Refining a nanobody against the R3H domain of an NF-X1 homolog

The starting design is a 122-residue nanobody that lies against a mostly helical face of its target, the R3H domain of the Caenorhabditis elegans transcriptional repressor NF-X1 homolog. Nothing here is measured in a laboratory: structures and outcomes are all computed.

Target sequence: IDFVKSVEKILIDLVIQILSGEAYHDTFRAHLPAMSIEKRRFVHEYANFFNIASESVDSPPKRSIVLTAVR

Starting design: QWQLVESGGGLVQAGGSLRLSCTASGFTVSIVLMGWYRQTAGNEREWVAAIGPLGGTYYADSVKGRFTISRDNAKNTVYLQMNSLKPEDTAVYYCAAIGLGRGGGRIEPAYWGQGTPVTVSS

Here is the predicted structure of the unmutated complex.
């Protein structure tokens, strides 16, 4: 549950930066720490729910996710 | 079909208070990022406040400390309590469901209400 709450906070913070930011900053990114494939699957699914792009990067055991929010 | 209906707008003197309501049908507000926006004539809609599925609340700097967003899950309703109102708060206020998955990564509300006008007089 703490993992789920932390992911939600990161995603909503990206959304808020888009909603409240100045017009010339149209893209915001967050790099998440390395995590298991099951956790990465959850992050991908939840990011999609918020219309935030997500991409797995690096190789195991360092495989992580970059989140991208676009105005 | 998903619908959002805003109510509670009106005319109020500066320093006064109003509470806006947004009742949803067709979906559950507690599983969605819900927000309030406002629009003055000739301008784009401006984000005001949001409430996340886990209950976190978020505010634009211009309203922080004066406005409070809340949710009543039993009534499937989101509220915006607006206190210490100023003439610059005059706008049409819209309830929105934000960030429903559409792919592509672009942030925009998927559903809007019809709006409820608020006028704050000097």
């Amino acid at each position: 549950i703490d993992f789920v709450k932390s992911v939600e906070k990161i995603l909503i913070d990206l959304v808020i930066q888009i909603l409240s930011g100045e017009a010339y900053h149209d893209t915001f990114r967050a790099h998440l720490p390395a995590m298991s494939i099951e956790k990465r699957r959850f992050v991908h699914e939840y990011a999609n729910f918020f219309n935030i792009a997500s991409e797995s990067v690096d190789s195991p055991p360092k495989r992580s996710i970059v989140l991208t929010a676009v105005r | 079909q998903w619908q959002l209906v805003e109510s509670g707008g009106g005319l109020v003197q500066a320093g006064g208070s109003l509470r806006l309501s947004c009742t949803a049908s067709g979906f559950t507000v507690s599983i969605v990022l819900m927000g309030w926006y406002r629009q003055t004539a000739g301008n784009e809609r401006e984000w005001v406040a949001a409430i996340g599925p886990l209950g976190g609340t978020y505010y634009a700097d211009s309203v922080k400390g004066r406005f409070t967003i809340s949710r009543d899950n039993a009534k499937n309703t989101v509220y915006l309590q607006m206190n210490s109102l100023k003439p610059e708060d005059t706008a049409v206020y819209y309830c929105a469901a934000i960030g429903l998955g559409r792919g592509g990564g672009r942030i925009e509300p998927a559903y809007w209400g019809q709006g409820t006008p608020v006028t704050v007089s000097s």

Numbering is sequential along each chain. The binder's Leu33 (CDR1), Trp47 (framework), Tyr58 (CDR2), Ile98 and Ile107 (both CDR3) cover a hydrophobic patch formed by target Ile12, Val15, Ile16, Ile18 and Leu19. Binder Leu54 (CDR2) lies by target Glu8, while the CDR3 backbone hydrogen-bonds to target Val70. Each step is compared with the parent sequence, the best design so far.

Problem: Is Y58W+G105E predicted to be deleterious to binding?

Solution: Yes, and the pair is dropped. In the parent, Tyr58 rests on target Ile12 and Ile16, and Gly105 shares a backbone hydrogen bond with target Val70. The variant cannot be placed reliably, so contacts cannot show which substitution is responsible.

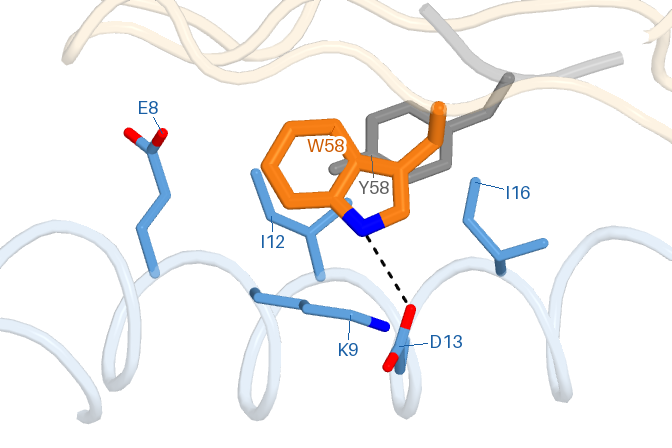
Y58W, with the old side chain gray, the new one orange, and target Glu8, Lys9, Ile12, Asp13 and Ile16 blue. Here and below, any dashes link polar atoms that lie close in one sampled model; the text goes by what most predictions agree on, which may be fewer bonds.

Problem: Does V32L weaken or strengthen predicted binding?

Solution: Neither; it holds steady, and the parent stays. Valine and leucine alike only graze target Phe49 from this CDR1 position, which suggests a peripheral role.

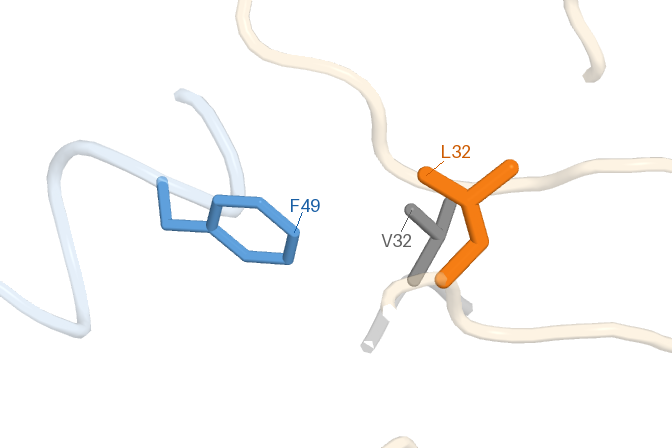
V32L beside target Phe49.

Problem: Can the L54S variant be expected to out-bind the parent sequence?

Solution: Yes, it can, and L54S is carried forward. Leu54 lies against target Val4, Lys5 and Glu8. Serine gives up that packing, keeps the backbone hydrogen bond to Glu8 and adds one from its side chain. A hydroxyl probably suits the acidic neighbor better than a hydrocarbon does.

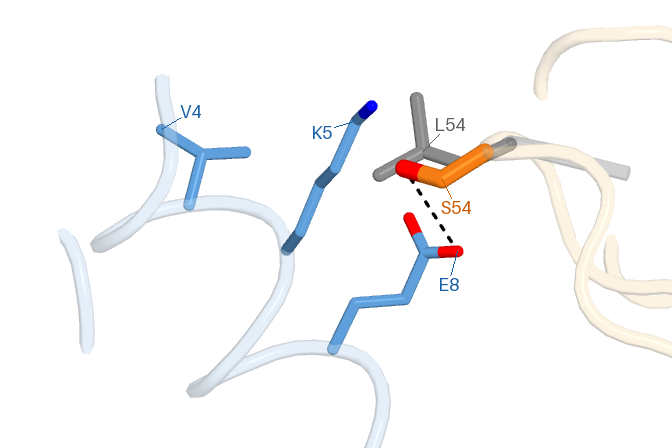
L54S with target Val4, Lys5 and Glu8.

Problem: Is the I98L variant predicted to bind more tightly or more loosely than its parent?

Solution: Far more loosely, so Ile98 stays. Isoleucine leans on target Leu19, whereas leucine leaves the complex without a dependable arrangement. The two are the same size, so shape is the likely cause: isoleucine branches at the beta carbon, next to the backbone, and leucine farther out.

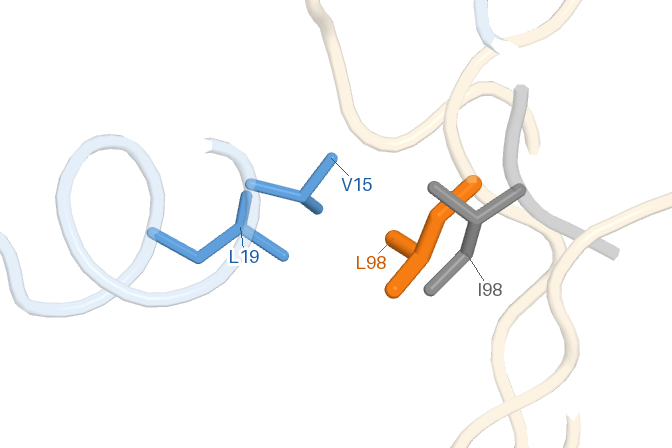
I98L with target Val15 and Leu19.

Problem: Does Y58I+G99Y harm modelled binding?

Solution: No, it is advantageous, and both substitutions enter the parent sequence. Where Tyr58 meets target Ile12 and Ile16, Ile58 meets Lys9, Ile12 and Asp13. CDR2 also gains hydrogen bonds, from Ser54 to target Tyr46 and from the Gly55 and Gly56 backbones to target Glu8. Gly99 brushes target Phe49 and Phe50, while Tyr99 finds no lasting contact. This points toward position 58, though the step alone cannot separate the two.

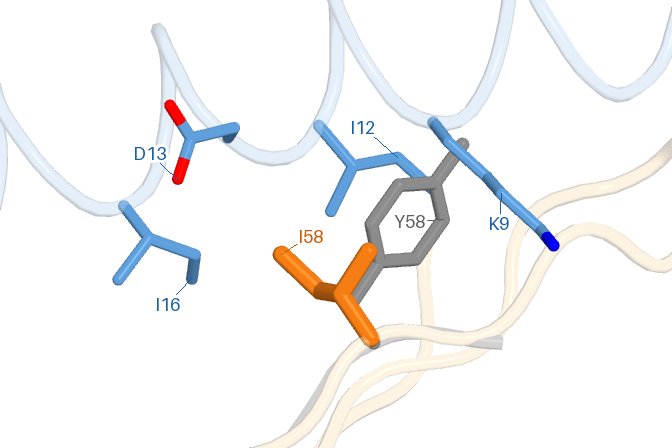
Y58I, with the old binder laid onto the new pose, near target Lys9, Ile12, Asp13 and Ile16.

Problem: Does E108S make computed binding weaker or stronger?

Solution: Neither, and it is not kept. Both side chains at this CDR3 position only skim target Leu19, so the charge seems to matter little.

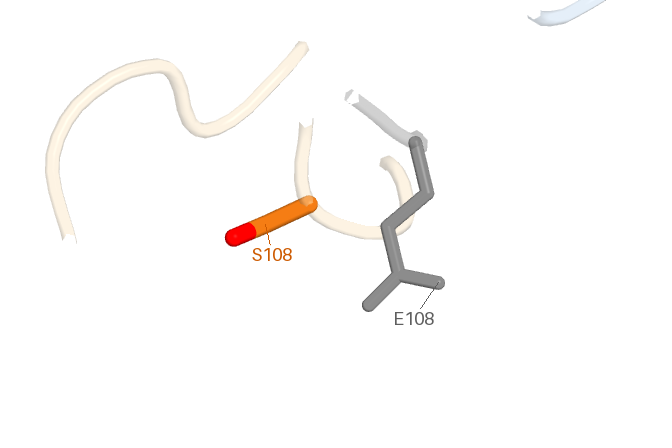
E108S, with the old binder laid onto the new pose and no target residue near enough to draw.

Problem: Can I58Y+G101R out-bind the parent in the prediction?

Solution: No, it falls far short and is discarded. Tyr58 returns to target Ile12 and Ile16, and CDR2 loses its newly gained bonds to target Tyr46 and Glu8. Arg101 makes a backbone hydrogen bond to target Asn51, which Gly101 scarcely reaches, but this evidently does not rescue the pair.

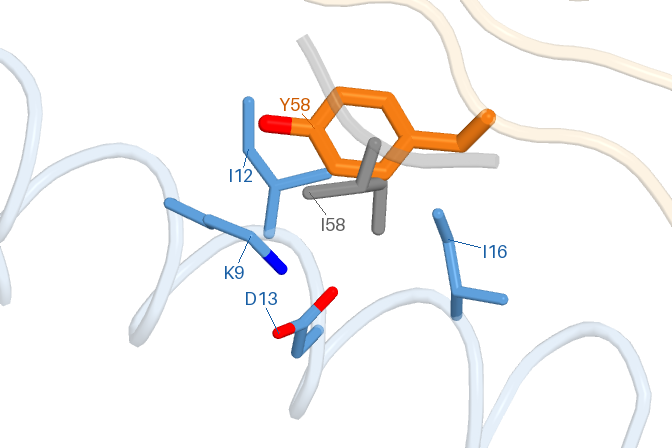
I58Y with target Lys9, Ile12, Asp13 and Ile16.

Problem: Should we expect the I98V+Y99P variant to bind more tightly or more loosely?

Solution: Far more tightly, by prediction, and it becomes the parent sequence. Binder position 98 shifts from target Leu19 to Val15, and Pro99, replacing an unengaged tyrosine, just brushes target Asn51. Elsewhere, binder Pro53 settles on target Phe50, and the Gly101 and Gly103 backbones bond to target Phe49 and Asn51 respectively. Valine retains beta branching and proline restricts the backbone, so together they may shape CDR3 to fit. Neither can be credited alone.

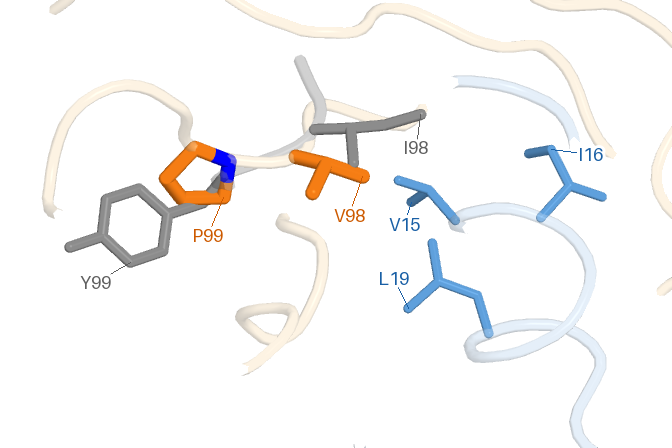
I98V+Y99P with target Val15, Ile16 and Leu19.

Problem: Is I58Y on its own deleterious to predicted binding?

Solution: Yes, severely, so Ile58 stays. Tyrosine keeps target Lys9 and Ile12 but trades Asp13 for Ile16. The bonds from Ser54 to target Tyr46 and from Gly55 to target Glu8 disappear, as does Pro53's contact with target Phe50. This step isolates position 58, and suggests that a bulky ring there keeps CDR2 from seating well.

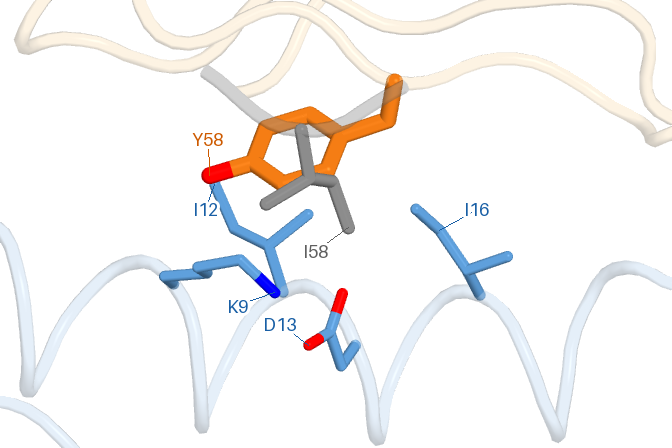
I58Y among target Lys9, Ile12, Asp13 and Ile16.

Problem: Does S54H+L100V weaken or strengthen modelled binding?

Solution: It weakens it, and the parent stands. His54 presses on target Val4 and Tyr46 and keeps the backbone bond to target Glu8, but lacks serine's side-chain bonds to Glu8 and Tyr46. Val100, like Leu100, contacts target Phe49 and Phe50. The missing hydroxyl is a plausible cause, although Pro53 and Val98 also lose their packing and either substitution could contribute.

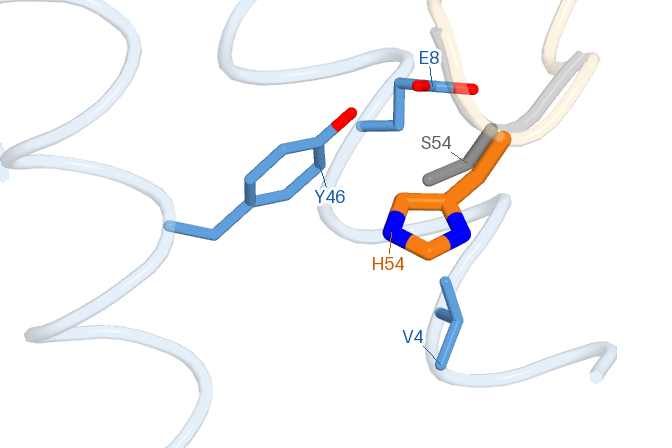
S54H with target Val4, Glu8 and Tyr46.

Problem: Can the G101F variant beat the parent's predicted binding?

Solution: No, it ties, and Gly101 remains. Both residues bond to target Phe49 backbone to backbone, an interaction that needs no side chain.

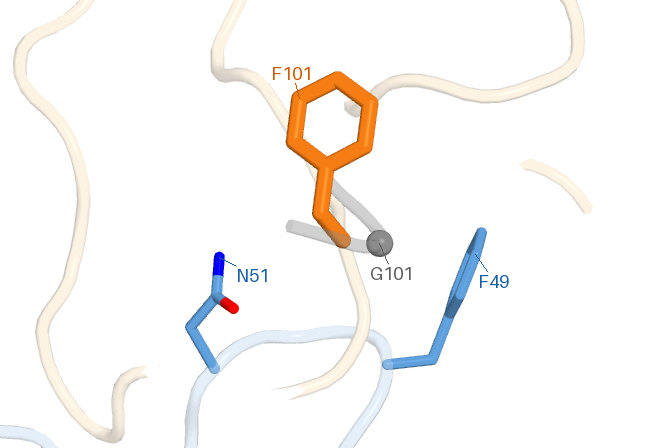
G101F with target Phe49 and Asn51.

Problem: Is computed binding tighter or looser with G104S+G105F?

Solution: Neither; it is about the same, and the pair is left behind. Binder position 104 stays at the fringe, near target Asn51. Gly105 hardly meets target Asn51 and Val70, while Phe105 rests on target Ile52 and Ala53. Binder Arg106 loses contact with target Arg71, which may offset the gain.

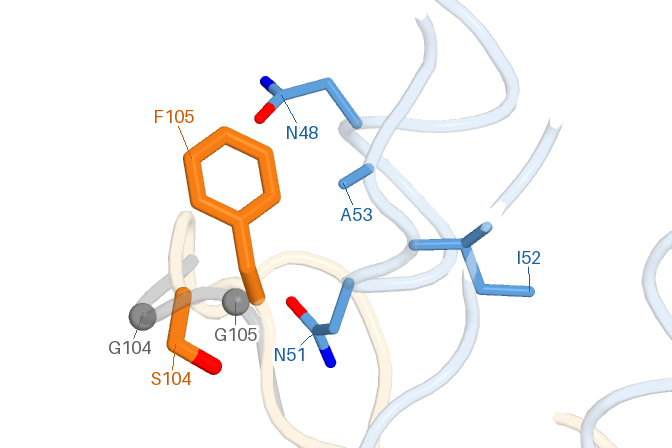
G104S+G105F with target Asn48, Asn51, Ile52 and Ala53.

Problem: Is S54T expected to hurt binding?

Solution: No, it is neutral, and Ser54 stays. Threonine also carries a hydroxyl and preserves the bonds to target Glu8. It adds packing against target Val4, Glu8 and Tyr46, but the hydrogen bond to Tyr46 goes, along with Gly55's bond to Glu8. The exchange appears even.

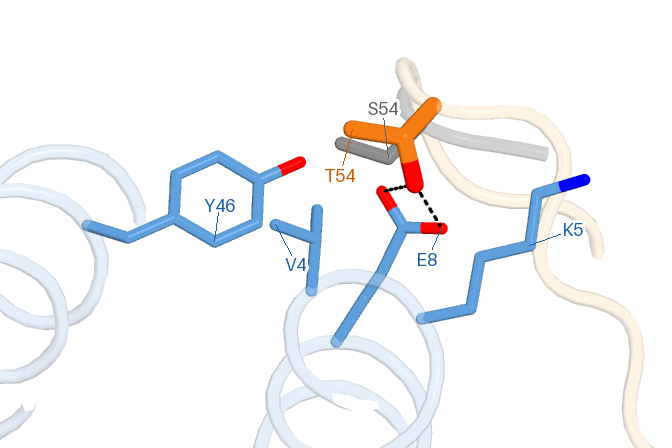
S54T with target Val4, Lys5, Glu8 and Tyr46.

Problem: Does L33F+V98F weaken or strengthen predicted binding?

Solution: It weakens it greatly and is not adopted. Phe33 adds target Leu11 and Phe50 to leucine's partners, Ile12 and Val15, and Phe98 reaches target Leu19 as well as Val15. Yet Ser54 loses its bond to target Tyr46, Ile58 leaves target Lys9, and Leu100 leaves target Phe50. One or both rings may crowd the center and displace the surrounding loops.

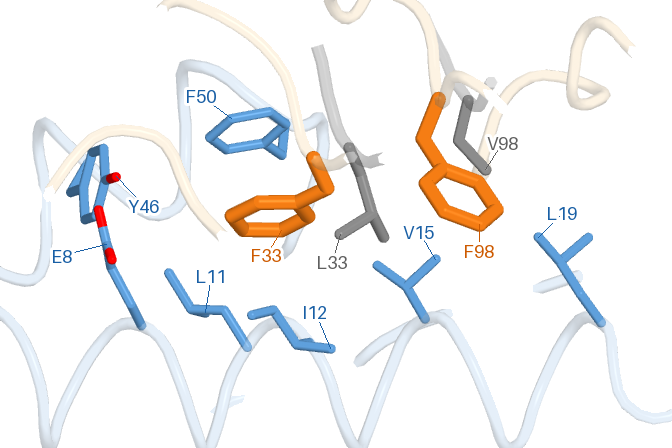
L33F+V98F with target Leu11, Ile12, Val15, Leu19 and Phe50 among the residues drawn.

The best design is the one reached with I98V+Y99P. Relative to the start it carries L54S+Y58I+I98V+G99P, and it is predicted to bind far better, with a confidently modelled interface.

Final design: QWQLVESGGGLVQAGGSLRLSCTASGFTVSIVLMGWYRQTAGNEREWVAAIGPSGGTIYADSVKGRFTISRDNAKNTVYLQMNSLKPEDTAVYYCAAVPLGRGGGRIEPAYWGQGTPVTVSS

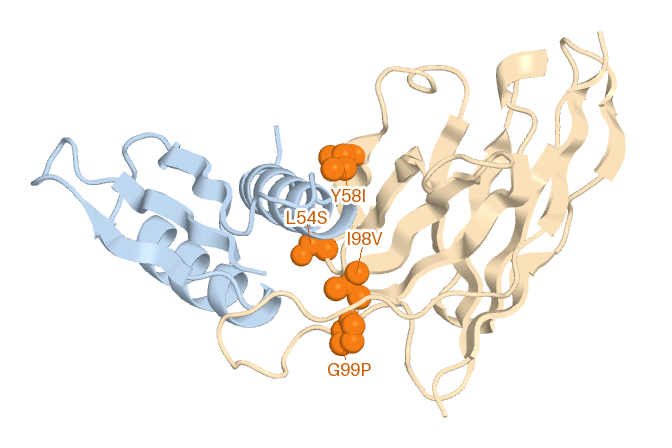
The final complex, with the target pale blue, the binder pale orange and the side chains that differ from the start as orange spheres.

Against this target, the predictions favor aliphatic side chains over the hydrophobic patch: binder Leu33, Val98 and Ile107 around target Val15, Ile58 on target Ile12, and Leu100 nearby on target Phe49 and Phe50. Framework Trp47 covers target Ile16. Beside target Glu8 they favor a small hydroxyl residue, serine or threonine, at binder position 54, with the CDR2 backbone close enough to hydrogen-bond. In CDR3 they favor beta-branched Val98 paired with Pro99, and backbone bonds to target Phe49, Asn51 and Val70.

They argue against tyrosine at binder position 58 and leucine at 54 or 98, and against Y58W+G105E, S54H+L100V and L33F+V98F as pairs. Added bulk brings no predicted benefit simply by touching more of the target.